The target is a plasmid stabilization system protein from Cytophagales: MTVELTDLAEESLREIHCRFSKNKAQEVIDKILDRAATLSTLANRGRIVEELRNLNQGHRFILEGDYKIIYLQEEETVYVTDIFNMNQHPENIRKRYLSR

The starting binder is a nanobody (VHH) of 122 residues: QVQLQESGGGLVQPGGSLRLSCAASGFFFSIYPMSWVRQAPGEGREWVSRISGSGSSTYYADSVKGRFTIARDNVKNTLYLLMDSLKSDDTAVYYCARGRALSPKLRELDYWGQGTQVTVSS

Computed backbone of the complex, before any changes:
Amino acid sequence: MTVELTDLAEESLREIHCRFSKNKAQEVIDKILDRAATLSTLANRGRIVEELRNLNQGHRFILEGDYKIIYLQEEETVYVTDIFNMNQHPENIRKRYLSR
Amino acid sequence: QVQLQESGGGLVQPGGSLRLSCAASGFFFSIYPMSWVRQAPGEGREWVSRISGSGSSTYYADSVKGRFTIARDNVKNTLYLLMDSLKSDDTAVYYCARGRALSPKLRELDYWGQGTQVTVSS
Repeated sequence: MTVELTDLAEESLREIHCRFSKNKAQEVIDKILDRAATLSTLANRGRIVEELRNLNQGHRFILEGDYKIIYLQEEETVYVTDIFNMNQHPENIRKRYLSR
Repeated sequence: QVQLQESGGGLVQPGGSLRLSCAASGFFFSIYPMSWVRQAPGEGREWVSRISGSGSSTYYADSVKGRFTIARDNVKNTLYLLMDSLKSDDTAVYYCARGRALSPKLRELDYWGQGTQVTVSS
């Protein structure tokens, strides 16, 4: 399976890049990207995102550090749809998907 | 819209040098690995070099190792290939290509430029 980033997930990585020093941001981003790459074989292992159940689309997540890597599998492609900082209130997940 | 535009090709004598550039736009350049790929007349495409998104890791085909240097400027969103000690075998169209950010197969390339011609002739 192929793993792809959506625009929202890419924006989340830009926010991480701006939040930390250059070296720290690179470390955090690299760990997130390495973890997300495992979804090419392990996408069925993630837990259901409770905050998005009402969308009935089957979003799952895996963890890396302080982040949920939120994804959705469509056919042969896994889409990373968000990278959510868990230091925020979980209700903000729903807002990020509904404000569109 | 992902766009890749190569430049810097030309005619050069054996032993000469060229610097290729690839201007990137329409995506978050610094998280994507980038590659140079070349195609000689009548030949298939040959992978030349790759650089990680951060620029910390570089990889070269054996045929160019020690002569070519890949680099990137993540502020200017530009990929470079510095080519030294050029040989007639280096004559080809050189393409800039984007790798997939999350691919476990590091050679998967999803967007390509139009290419720039490099001709090494005595």

The site has two parts. The target's helices supply nonpolar L13, I29, L33, A36 and A37, along with polar or charged E10, R14, H17, K22, Q26 and D30, while a strand supplies T2, V3, E4 and L5. Numbering is sequential along each chain and follows no antibody scheme, and every mutation is in the binder.

All structures and binding effects here are calculated predictions that only experiments could confirm. The starting design, which is the first running best, cannot be placed on the target with confidence.

## Mutant 1: F28T

F28T replaces an aromatic ring in CDR1 with a small, polar side chain. Without a reliable starting pose, the partners of F28 are unknown. The mutant is disfavored by the calculation and is dropped. Its pose is also uncertain, so the loss of nonpolar surface is only a possible reason.

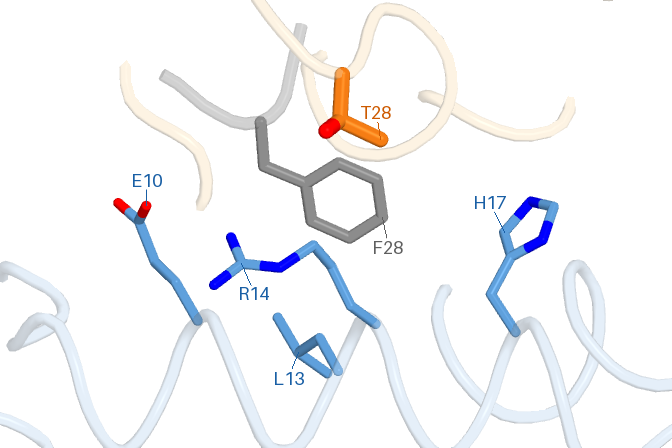
F28T is shown with the old side chain in gray, the new one in orange, and target residues E10, L13, R14 and H17 in blue. In every panel, a dashed line is a polar contact in that particular model; the text counts only contacts that most of the models share.

## Mutant 2: F28Q

F28Q exchanges the same ring, still without assigned contacts, for a flexible side chain ending in an amide. Predicted affinity decreases relative to the start. No dependable pose emerges, but the two polar replacements together suggest that this position prefers a hydrophobic residue.

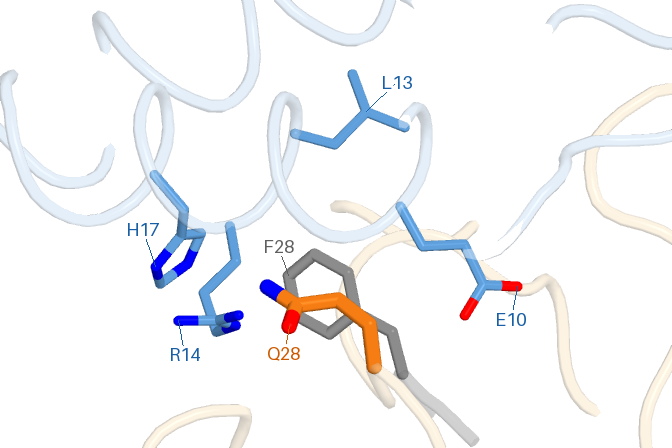
F28Q is shown with target residues E10, L13, R14 and H17.

## Mutant 3: R100P

In CDR3, R100P removes a positive charge and restricts the backbone at a position whose contacts are undefined. Predicted affinity is essentially unchanged, and R100 stays. The binder's placement remains unresolved, so no contacts explain why such a different residue is tolerated.

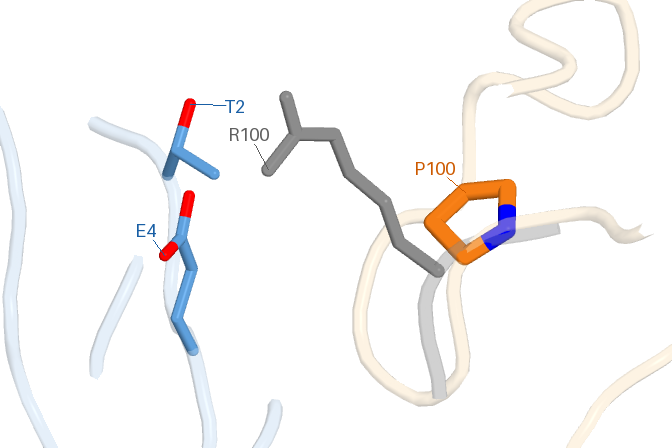
R100P is shown with target residues T2 and E4.

## Mutant 4: L102E

L102E puts a negative charge in place of a CDR3 leucine that has no established partners. The calculation disfavors the mutant, which also lacks a trustworthy pose. A carboxylate is costly to remove from water, which could matter if this position faces a nonpolar surface.

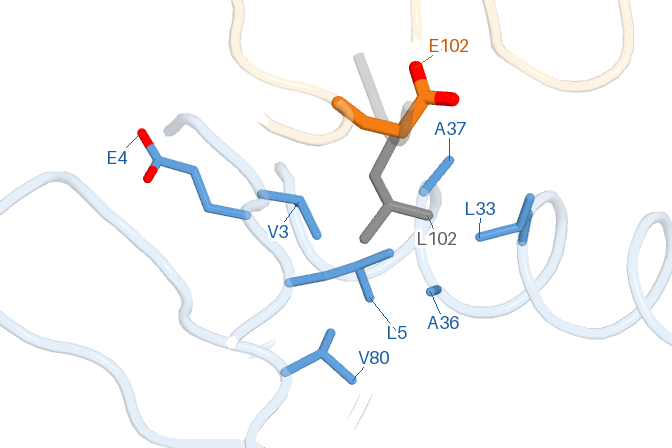
L102E is shown with target residues including V3, L5, L33, A36 and A37.

## Mutant 5: L102Y

L102Y swaps that leucine, its partners still unknown, for a larger aromatic side chain with a hydroxyl. Predicted affinity decreases, and the start remains the running best. The pose is too uncertain to interpret, though the position may prefer leucine's compact, wholly nonpolar shape.

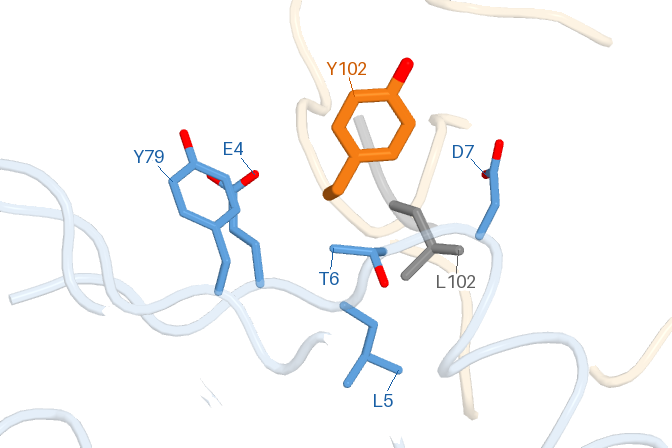
L102Y is shown with target residues E4, L5, T6, D7 and Y79, with the old binder laid onto the new pose.

## Mutant 6: F27N

F27N turns another CDR1 phenylalanine, also without known target contacts, into a small amide. The mutation is disfavored by the calculation and is set aside. There is no reliable complex to explain this. An aromatic residue here often supports the CDR1 loop in antibodies, so the effect may be indirect.

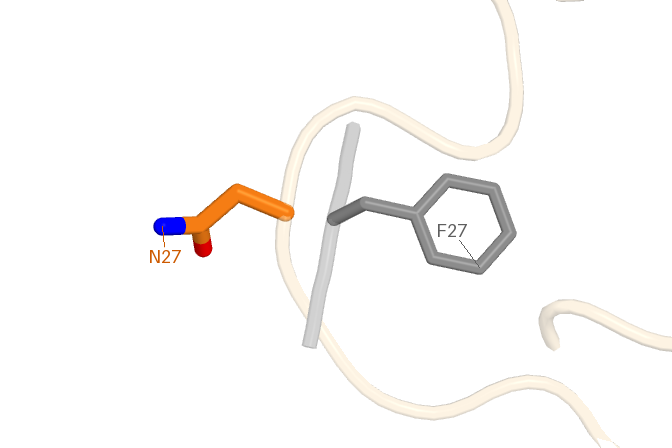
F27N is shown with the old binder laid onto the new pose and no target residue close enough to draw.

## Mutant 7: S30I

S30I replaces a small, polar CDR1 residue with a branched hydrocarbon. What the serine touches cannot be read from the starting model. Predicted affinity increases greatly, and this mutant becomes the running best.

The binder now takes a defined pose, with I30 resting against target H17. Isoleucine probably covers the histidine ring in a way that serine cannot, helping to settle CDR1 on the helical surface. With S30I carried forward, the contacts of other binder residues can be read too.

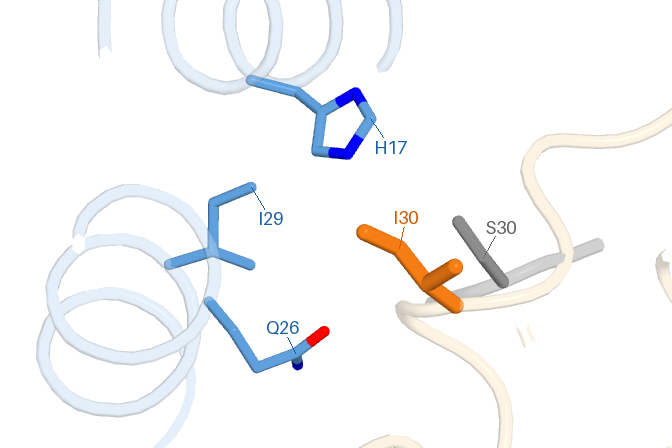
S30I is shown with target residues H17, Q26 and I29.

## Mutant 8: I31A

I31A trims the next CDR1 side chain to a methyl group. In the running best, I31 fits against target E10, L13 and L33. The mutant is strongly disfavored by the calculation, so I31 is kept.

A31 only grazes target L5, L13 and L33, and binder F28 loses its packing against E10. Binder A101 gains contact with L5, but this does not compensate. The likely cause is that alanine leaves a largely hydrophobic space underfilled.

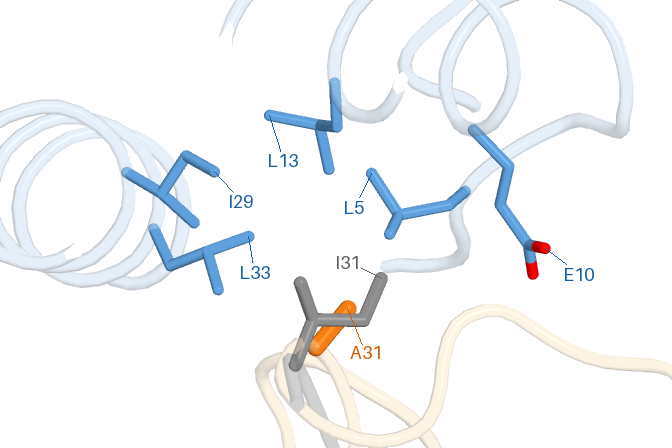
I31A is shown with target residues L5, E10, L13, I29 and L33.

## Mutant 9: Y32G

Y32G removes the whole side chain of a CDR1 tyrosine that hydrogen bonds to target E10. Predicted affinity decreases, and the running best stands.

G32 makes no lasting contact, and the salt bridge between binder R100 and target E4 disappears. Other contacts form: binder S54 meets target D30, binder L102 makes a backbone-to-backbone hydrogen bond with target V3, and binder E108 hydrogen bonds to target T2. These gains apparently fail to offset the losses, and glycine may also loosen the loop.

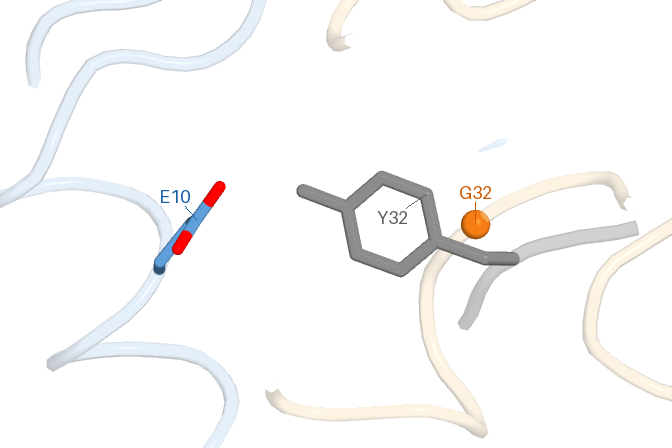
Y32G is shown with target residue E10.

## Mutant 10: F28E

F28E introduces an acid at a position whose surroundings are now visible. F28 lies against target E10, L13, R14, H17 and I29, and its backbone hydrogen bonds to E10. Predicted affinity decreases sharply, and the mutation is discarded.

The binder no longer has a well-defined placement. Although glutamate could in principle pair with target R14, it probably covers L13 and I29 poorly and may be repelled by E10.

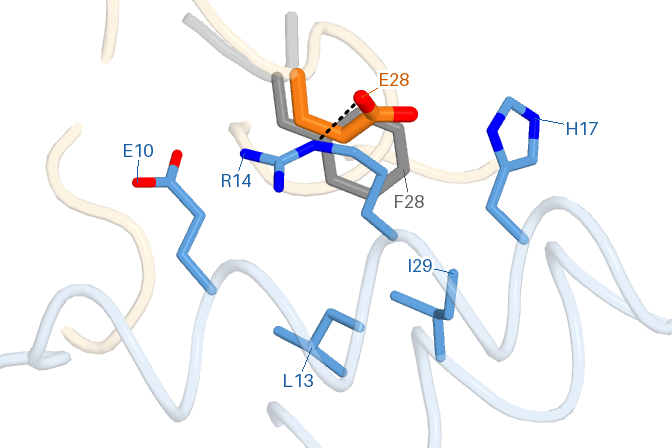
F28E is shown with target residues E10, L13, R14, H17 and I29.

## Mutant 11: L102H

L102H places a polar ring where the CDR3 leucine nestles among target V3, L5, L33 and A36. The calculation strongly disfavors the mutant, and L102 stays.

The pose becomes unreliable, leaving no new contacts to inspect. All of leucine's partners are nonpolar, however, so this patch between strand and helix probably offers little to a polar group. That reading also fits the earlier glutamate and tyrosine mutants.

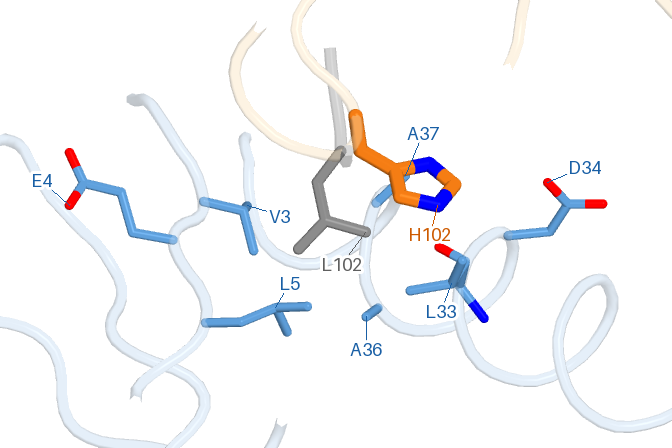
L102H is shown with target residues including V3, L5, L33, A36 and A37.

## Mutant 12: F28Y

F28Y adds just a hydroxyl to the ring that contacts target E10, L13, R14, H17 and I29. Predicted affinity decreases by a large margin, leaving the running best as it is.

The model cannot settle on a pose for this mutant. The hydroxyl may crowd the target or become buried without a hydrogen-bond partner. Either way, an aromatic ring alone does not seem sufficient here.

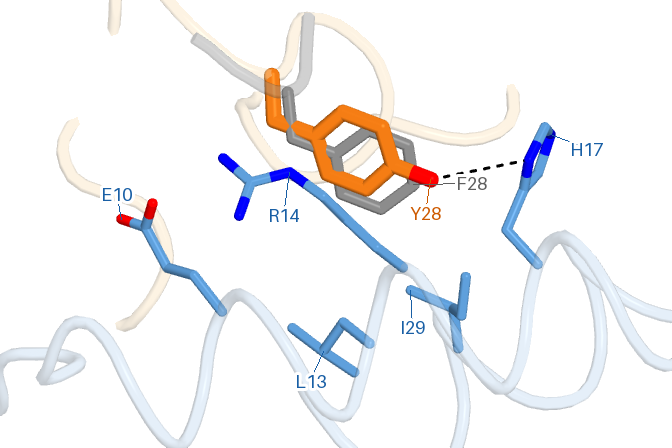
F28Y is shown with target residues E10, L13, R14, H17 and I29.

## Mutant 13: I30D

I30D substitutes a short acid for the isoleucine that leans on target H17. The mutant is disfavored by the calculation, so I30 is retained.

D30 hydrogen bonds to H17 and sits against target Q26. Meanwhile, binder F28 loses packing with target E10 and I29, and binder I31 loses it with E10. The new polar bond appears to come at the expense of how well the neighboring CDR1 residues fit.

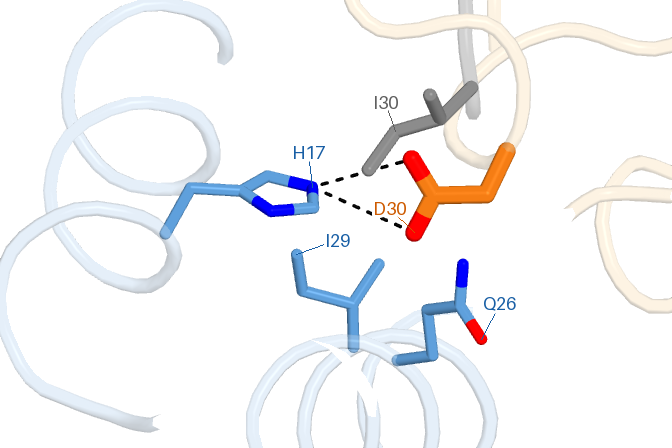
I30D is shown with target residues H17, Q26 and I29.

## Mutant 14: R107D

R107D reverses the charge of a CDR3 residue that has no persistent contact with the target. Predicted affinity stays about level, and the mutation is not adopted. D107 also finds no steady partner, which suggests that charge matters little at this position outside the interface.

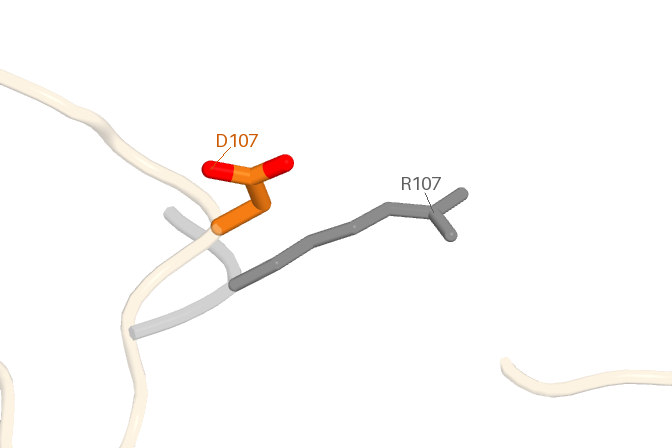
R107D is shown with no target residue near enough to draw.

## Mutant 15: G53S

G53S adds a small hydroxyl-bearing side chain in CDR2, where glycine only brushes target Q26. The mutant is favored by the calculation, and the running best now carries S30I and G53S.

S53 lightly touches target Q26, D30 and L33, while binder S54 gives up its packing against Q26. These faint contacts do not clearly explain the gain. Serine may fill a little space or make the loop less flexible.

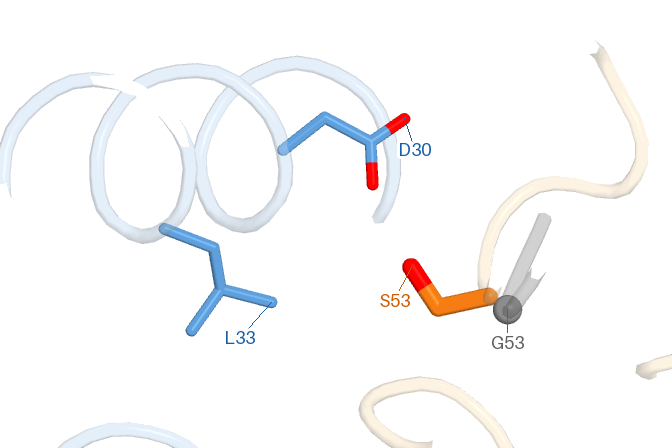
G53S is shown with target residues D30 and L33.

## Mutant 16: F28T

F28T is now made alongside S30I and G53S, a background in which F28 presses against target L13, R14, H17 and I29. Predicted affinity decreases steeply, and F28 is kept.

Confidence in the pose is lost, probably because threonine is too short and polar to cover the same surface. The penalty is larger than in the starting design, perhaps because there is now an organized interface to disrupt.

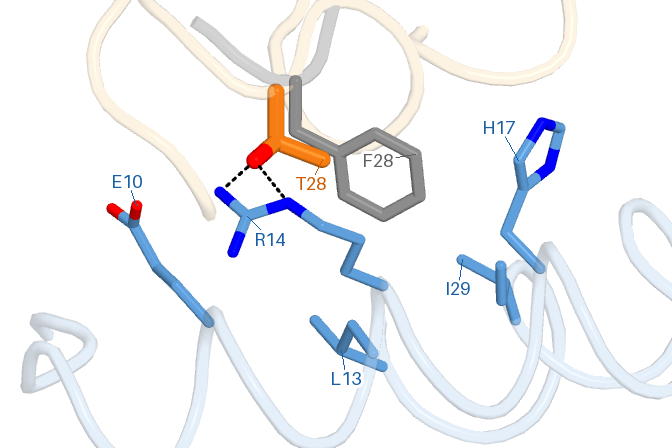
F28T is shown with target residues E10, L13, R14, H17 and I29.

## Mutant 17: A101V

A101V enlarges a CDR3 alanine that makes only glancing contact with target V3 and L5. Predicted affinity increases, and the mutation joins the running best.

V101 packs against L5, a contact that binder L102 gives up. Binder R100 trades its salt bridge with target E4 for a hydrogen bond to the backbone of V3. Valine's extra methyl groups plausibly close a gap beside the strand, with the neighboring residues adjusting around them.

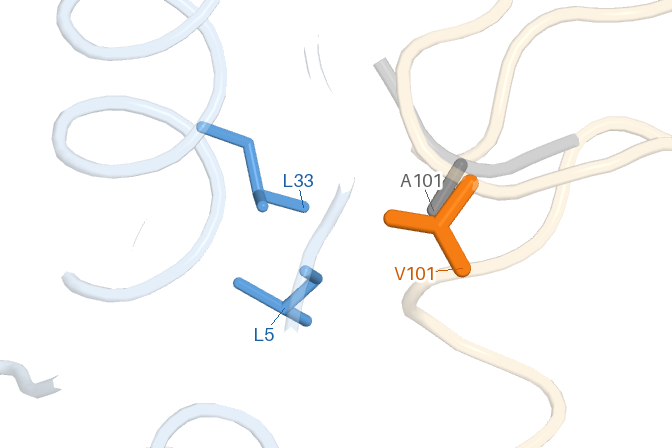
A101V is shown with target residues L5 and L33.

## The overall best

The best design combines S30I, G53S and A101V. Its predicted affinity is far higher than that of the start, and its interface is modelled with moderate confidence.

Its sequence is: QVQLQESGGGLVQPGGSLRLSCAASGFFFIIYPMSWVRQAPGEGREWVSRISSSGSSTYYADSVKGRFTIARDNVKNTLYLLMDSLKSDDTAVYYCARGRVLSPKLRELDYWGQGTQVTVSS

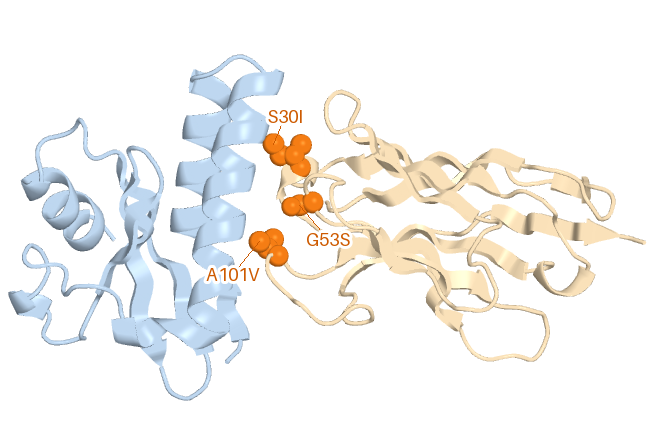
The whole final complex is shown with the target in pale blue, the binder in pale orange, and the side chains that differ from the start as orange spheres.

## What this target wants from a binder

On the helices, the predictions favor a hydrophobic CDR1. Binder F28 covers target E10, L13, R14 and H17, binder I30 meets H17 and Q26, and binder I31 fills the space by E10, L13 and L33. Binder Y32 adds a hydrogen bond to E10.

Toward the strand, they favor branched aliphatic residues in CDR3, with V101 on target L5 and L102 against target V3, L33 and A37. In CDR2, serine is preferred to glycine at position 53. Binder R100 bonds to the target backbone, but its importance in this pose is untested. The same holds for framework N74, which hydrogen bonds to target Q26, and framework V75, which rests on target K22.

The predictions argue against polar or charged replacements at binder positions 28 and 102, even tyrosine, and against serine or aspartate at 30, asparagine at 27, or stripping down I31 or Y32. Overall, they favor closely fitted nonpolar side chains, and they do not reward new hydrogen bonds that come at the cost of that fit.